The target is a thioredoxin from Nitrospirota.

Target sequence: MTRSTLQAVTDRDFARVVEASSVPVLVEFWKPACGHCRALMKELEQLQEELEEQVAILTMNVEEQFQIAAELEIASLPALALYKNGELVTFIGGLGKKEAIRTKIETALSG

Starting minibinder sequence: NEEDASPEDRERAREADEAVGRAYVAYTLGSDDPAEARRDALDYFREANAALRAIEDPDLRRRVRERSERLLERRGLLHLFEEAAQ

Co-folded model of the target and the binder:
Amino acid sequence: MTRSTLQAVTDRDFARVVEASSVPVLVEFWKPACGHCRALMKELEQLQEELEEQVAILTMNVEEQFQIAAELEIASLPALALYKNGELVTFIGGLGKKEAIRTKIETALSG
Amino acid sequence: NEEDASPEDRERAREADEAVGRAYVAYTLGSDDPAEARRDALDYFREANAALRAIEDPDLRRRVRERSERLLERRGLLHLFEEAAQ
């Protein structure tokens, strides 16, 4: 039995957890039936360990949470949204290994 | 203007926005069975239309309907929203 170690976020706590965060936040939008989402989540779990407290990686289950996904007009899963200072910076595109995702995060955060 | 609306109309507007969001997610990201996704979305759109009809201020009702219609037109769902209103 495998469980994700990433923190789940809800529509109700999104503002407090994501938008008010003191560090950048990466949010994975996913659903249980999505195999690619679960594969990406495993990469993100490893990446969270490497990033420690520099970036928080969270999950949002679209079967249970709808407001943020609708507001962002998420059209397909998985989707990775990167936030900094309370604002959406970009979506991280492309499936890949944690190293490629880390590079894209670092590039997006480089001002 | 929404801050100036009655508490009741603000709640009705929130309910309409929430129902539209639920419909969008149900149709776009929900069940892999298209017929089920369509049925779920129509049910939420009916809830949205009921909330819109309950808004007493006609200017607020129009603004809430129009922002919902803009989102749904961009995403190709306006026909379902209109169907649910009939």
């Amino acid at each position: 039995m495998t469980r994700s170690t990433l923190q789940a976020v809800t529509d109700r706590d999104f503002a407090r957890v994501v938008e008010a965060s003191s560090v950048p936040v990466l949010v994975e939008f996913w659903k249980p039936a999505c195999g690619h989402c679960r594969a990406l989540m495993k990469e993100l779990e490893q990446l969270q360990e490497e990033l420690e407290e520099q970036v928080a990686i969270l999950t949002m289950n679209v079967e249970e949470q709808f407001q943020i996904a609708a507001e962002l007009e998420i059209a397909s899963l998985p989707a990775l949204a990167l936030y900094k200072n309370g604002e959406l910076v970009t979506f991280i595109g492309g499936l890949g290994k944690k190293e490629a995702i880390r590079t894209k995060i670092e590039t997006a955060l480089s001002g | 203007n929404e801050e100036d609306a009655s508490p009741e109309d603000r709640e009705r507007a929130r309910e309409a926005d929430e129902a539209v969001g639920r419909a969008y997610v149900a149709y776009t990201l929900g069940s892999d069975d298209p017929a089920e996704a369509r049925r779920d979305a129509l049910d939420y759109f009916r809830e949205a239309n009921a909330a819109l009809r309950a808004i007493e201020d006609p200017d607020l009702r129009r603004r809430v309907r129009e922002r919902s219609e803009r989102l749904l037109e961009r995403r190709g769902l306006l026909h379902l929203f209109e169907e649910a209103a009939q």

Every structure and outcome here reflects a computed view of the interface, not a laboratory measurement.

Once R74E is introduced, the design is predicted to become a weaker binder. Arg74, on the binder's third helix, forms a salt bridge with the target's Glu73. Glutamate puts like charges side by side, and binder Leu71 also loses its contact with Glu73. The reversed charge is the likely cause, and the starting design remains the running best.

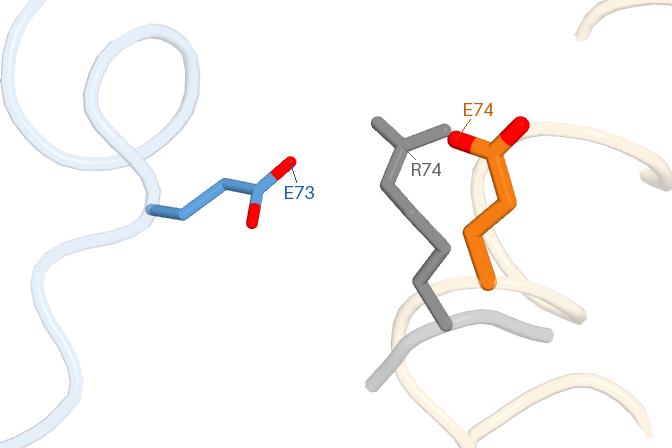
R74E beside target Glu73, with the old side chain gray, the new one orange and the target's residues blue. These views use one predicted model apiece and draw its polar contacts as dashes; the text counts only contacts that most of the models share.

The way I see it, L29Q is a large loss for predicted binding. Leu29, on the binder's first helix, nestles among target Val62, Ile74, Ala75, Ser76 and Leu77, and makes a backbone hydrogen bond to target Lys31. The mutant has no reliable docking arrangement, probably because a polar amide suits this largely hydrophobic patch poorly.

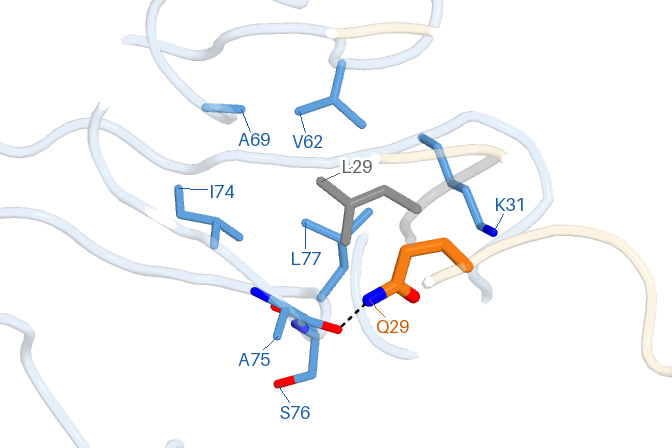
L29Q among target Lys31, Val62, Ala69, Ile74, Ala75, Ser76 and Leu77.

For L71K, the computed verdict is roughly neutral for binding. Leu71 on the binder's third helix rests against target Glu73, whereas lysine finds no lasting partner despite its complementary charge. The leucine contact appears dispensable, but the edit is not kept.

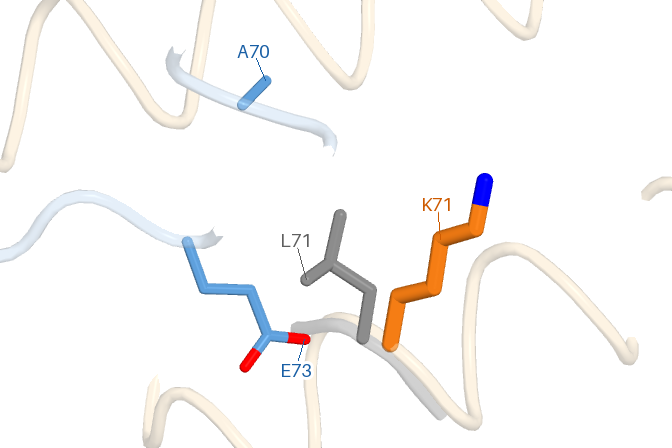
L71K near target Ala70 and Glu73.

If G21S is made, the binder is expected to bind the target better. Gly21, on the binder's first helix, only grazes target Phe66 and Ala70, while serine sits against Phe66. A small side chain plausibly fills spare room beside the ring, and it may also steady the helix. This mutant becomes the running best.

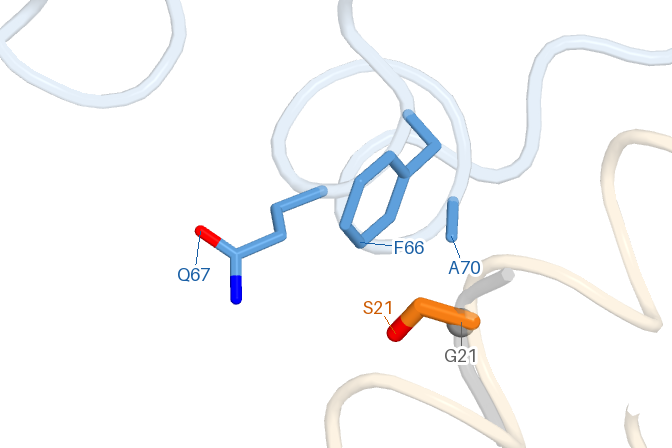
G21S with target Phe66, Gln67 and Ala70.

The V25F mutant's predicted affinity sinks far below the running best. Val25, a turn further along the binder's first helix, lies against target Phe66 and Ala70 in the current design. With phenylalanine, no dependable complex emerges. I infer that this site accommodates a compact hydrophobic group but lacks room for a ring.

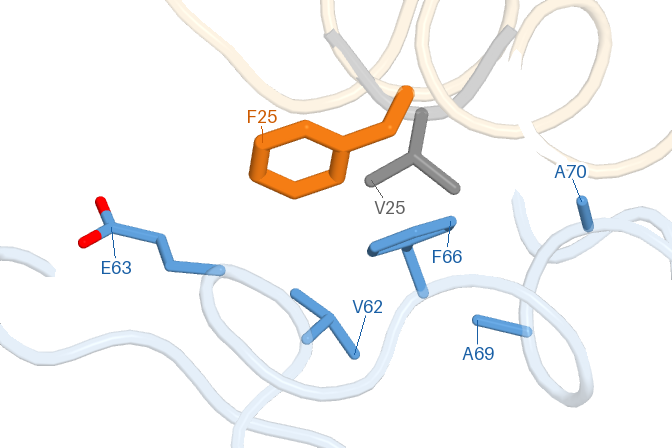
V25F with target Val62, Glu63, Phe66, Ala69 and Ala70.

As for R75Q, it leaves modelled affinity about as it is. Arg75 on the binder's third helix leans on target Glu73 and forms a salt bridge with it. Glutamine hardly reaches that residue, while binder Val25 gains contact with target Val62. Either the bridge matters little or the new packing compensates. Arg75 stays.

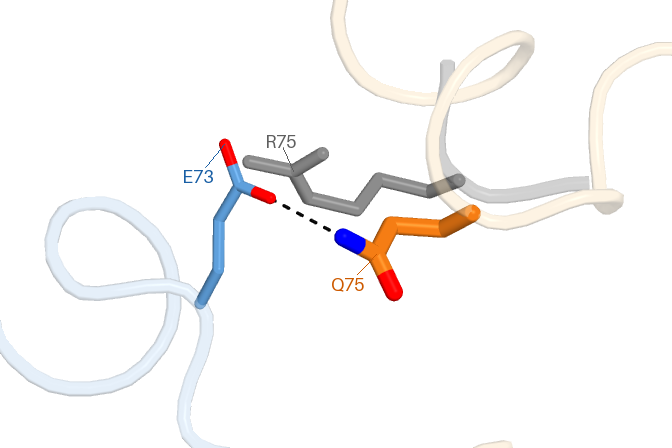
R75Q beside target Glu73.

Once R22I is introduced, the design is predicted to become a much weaker binder. Arg22 on the binder's first helix lies against target Phe66, and the mutant cannot be placed on the target with confidence. Isoleucine, short and branched near the backbone, may be unable to meet the ring as arginine does.

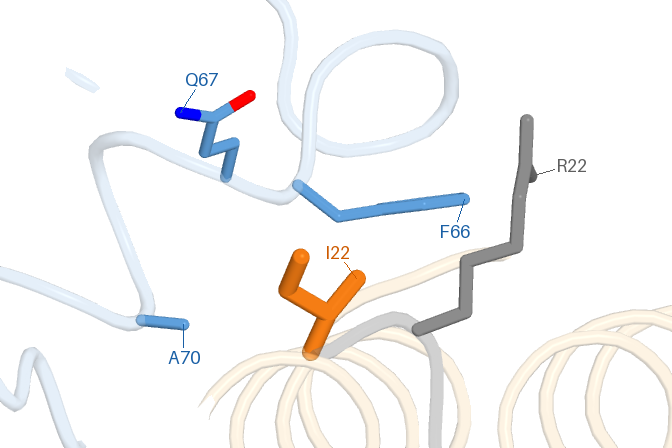
R22I with target Phe66, Gln67 and Ala70.

I read R22M as a large loss for predicted binding. Methionine is long and flexible, yet replacing the binder arginine that meets target Phe66 again leaves the docking uncertain. Arginine's flat, charged end can interact favorably with aromatic rings, and both replacements lack it, though the contacts alone do not establish that explanation.

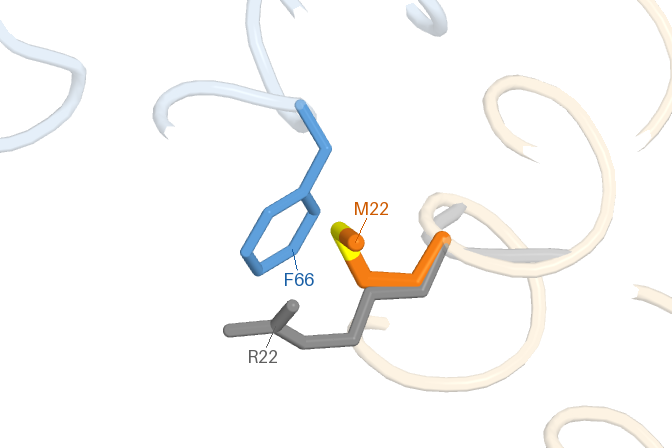
R22M laid onto the earlier design's pose, beside target Phe66.

For R74A, the computed verdict is destabilizing for binding. Alanine gives up the salt bridge to target Glu73 and makes no persistent contact in its place. Since both alanine and glutamate do worse at this binder position, the attraction itself seems valuable, beyond simply avoiding repulsion.

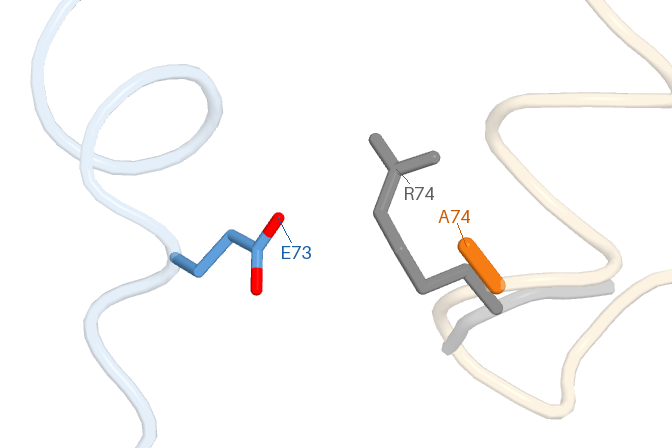
R74A beside target Glu73.

If L29I is made, the binder is expected to bind the target worse. Isoleucine keeps leucine's packing partners and its backbone hydrogen bond to target Lys31, but neighboring binder Gly30 loses its own backbone bond to Lys31. Branching closer to the main chain may disturb the end of the helix, suggesting that shape matters here alongside hydrophobicity.

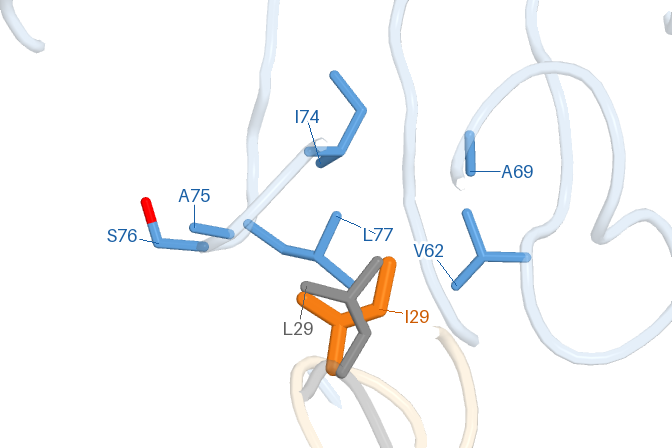
L29I among target Val62, Ala69, Ile74, Ala75, Ser76 and Leu77.

The S21V mutant's predicted affinity falls far below the running best. Valine still meets target Phe66, but binder Glu18 loses a hydrogen bond to target Gln67, and binder Tyr24 loses both its packing against target Glu73 and its bond to that residue's backbone. The extra bulk probably shifts how the first helix sits.

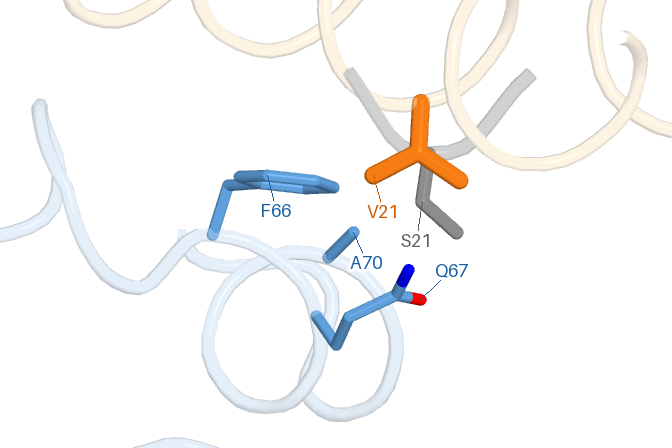
S21V with target Phe66, Gln67 and Ala70.

As for D32E, it leaves modelled affinity essentially unchanged. Asp32, in the loop after the binder's first helix, forms a salt bridge with target Lys31, which the longer glutamate only brushes. Binder Val25 gains contact with target Val62, while binder Glu18 loses contact with target Phe66. The bridge seems nonessential, and the edit is not carried forward.

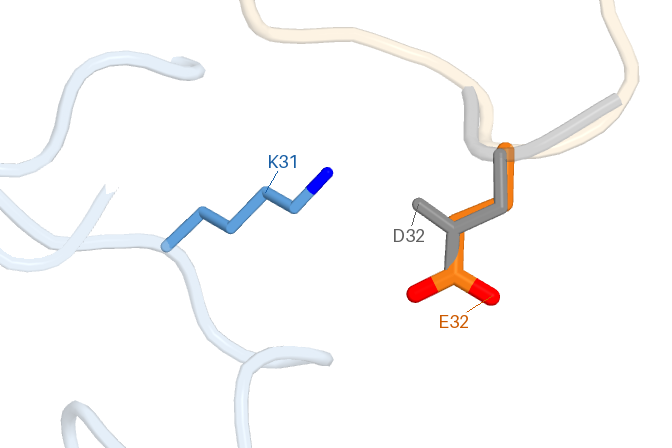
D32E beside target Lys31.

Once E18M is introduced, the design is predicted to become a much tighter binder. Glu18 on the binder's first helix touches target Phe66 and hydrogen-bonds to target Gln67, whereas methionine packs against both. Binder Ser21 now also reaches Gln67, and binder Val25 meets target Val62. Flexible nonpolar packing apparently outweighs the lost bond. E18M joins G21S in the running best.

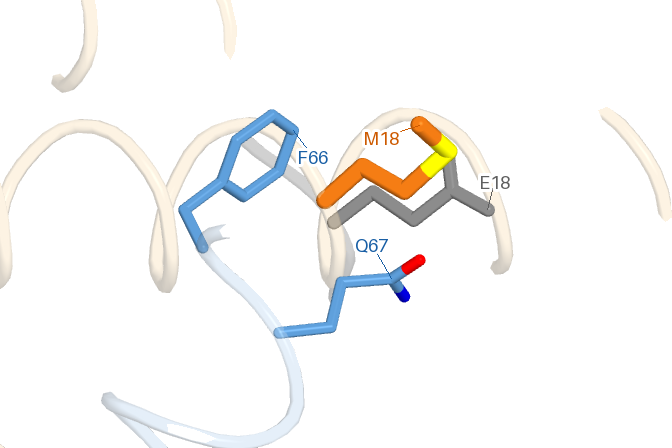
E18M with target Phe66 and Gln67.

The way I see it, S31P is a non-event for predicted binding. Neither serine nor proline at this binder loop position engages the target consistently, although binder Tyr24 loses its packing against target Ile74. The loop seems to tolerate a more rigid residue without benefiting, so Ser31 stays.

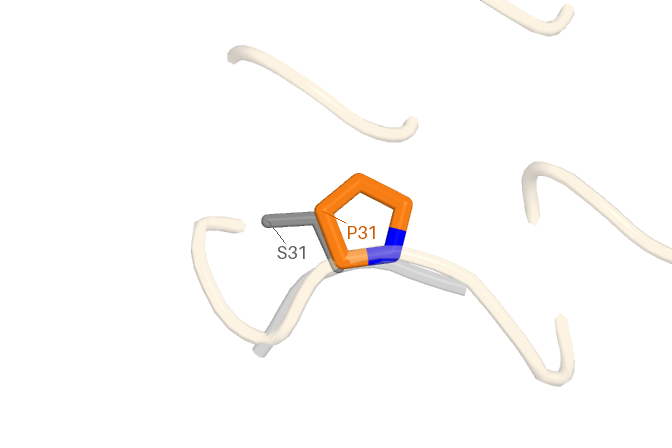
S31P, with no target residue close enough to be drawn.

For T28I, the computed verdict is about neutral for binding. On the binder's first helix, threonine and isoleucine both rest on target Ala75, so the more hydrophobic residue finds no new partner. Elsewhere, binder Arg75 loses its salt bridge to target Glu73. Thr28 is retained.

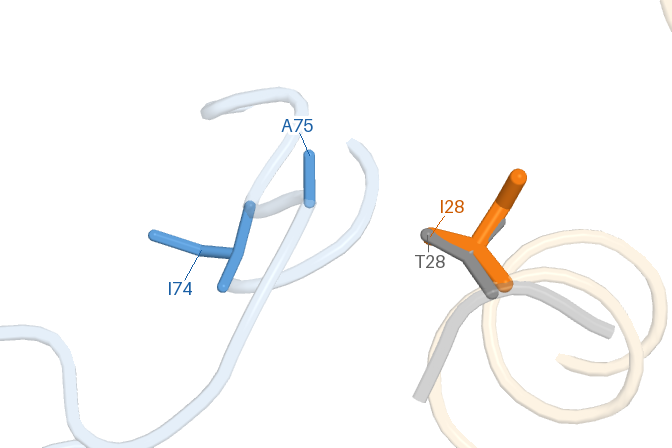
T28I with target Ile74 and Ala75.

If L29Q is made in the current running best, the binder is expected to bind far worse. Binder Leu29 sits against target Val62 and the loop from Ile74 to Leu77, and glutamine again yields no trustworthy placement. Better packing around target Phe66 apparently cannot make up for a polar residue here.

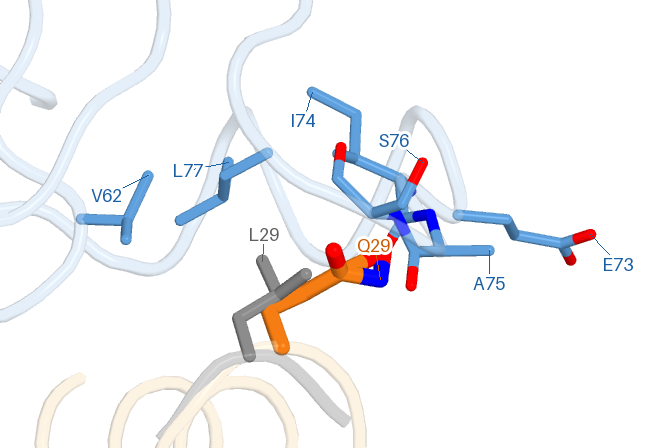
L29Q among target Val62, Glu73, Ile74, Ala75, Ser76 and Leu77.

The S21I mutant's predicted affinity drops far below the running best. Isoleucine keeps contact with target Phe66 but trades target Gln67 for Ala70, whose backbone gains a hydrogen bond from binder Arg75. Binder Tyr24 loses its bond to the target's Glu73 backbone and its packing against Ile74, and binder Val25 leaves target Val62. As with valine, a branched side chain seems to unseat its neighbors.

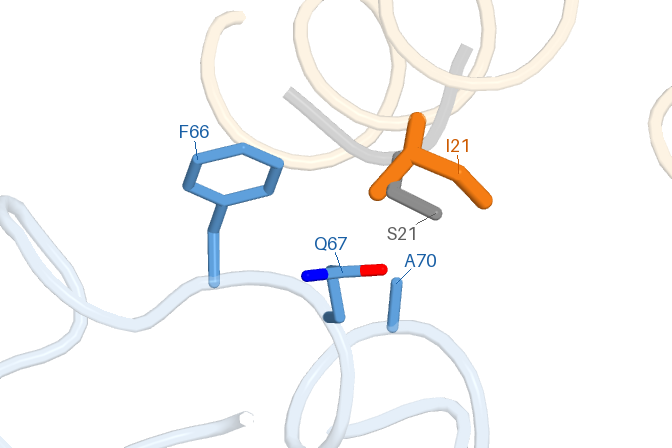
S21I with target Phe66, Gln67 and Ala70.

As for R75G, it weakens modelled affinity. Glycine gives up arginine's packing and salt bridge with target Glu73, and binder Tyr24 stops packing against target Ile74. Because glutamine is tolerated here in an earlier design, lost charge is an incomplete explanation. Glycine may loosen the third helix or remove support for Tyr24.

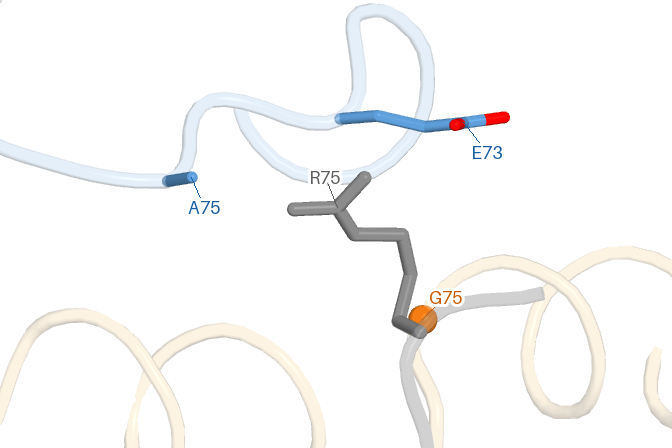
R75G near target Glu73 and Ala75.

The best design overall carries G21S and E18M. It has a confidently modelled interface and is predicted to bind far better than the starting design.

Final sequence: NEEDASPEDRERAREADMAVSRAYVAYTLGSDDPAEARRDALDYFREANAALRAIEDPDLRRRVRERSERLLERRGLLHLFEEAAQ

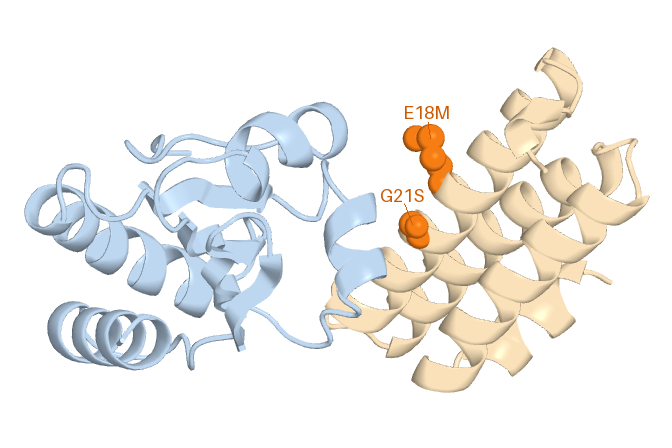
The whole final complex, with the target pale blue, the binder pale orange and the changed side chains, Met18 and Ser21, as orange spheres.

The predictions favor a binder whose first helix fits closely over the target's Phe66 and Val62 and the loop from Ile74 to Leu77. Around Phe66, they prefer flexible, nonpolar methionine at binder position 18, small serine at 21, arginine at 22 and compact valine at 25. Leucine suits position 29, and it seems worth preserving the hydrogen bonds from binder Tyr24 to the target backbone and from binder Leu29 and Gly30 to target Lys31.

On the binder's third helix, they favor a positive charge at 74, facing target Glu73, and accept arginine or glutamine at 75. Binder positions 28, 31, 32 and 71 each tolerate the one replacement tried. The predictions argue against valine or isoleucine at 21, hydrophobic substitutes for Arg22, a bulky ring at 25, glutamine or isoleucine at 29, removing or reversing the charge at 74, and glycine at 75.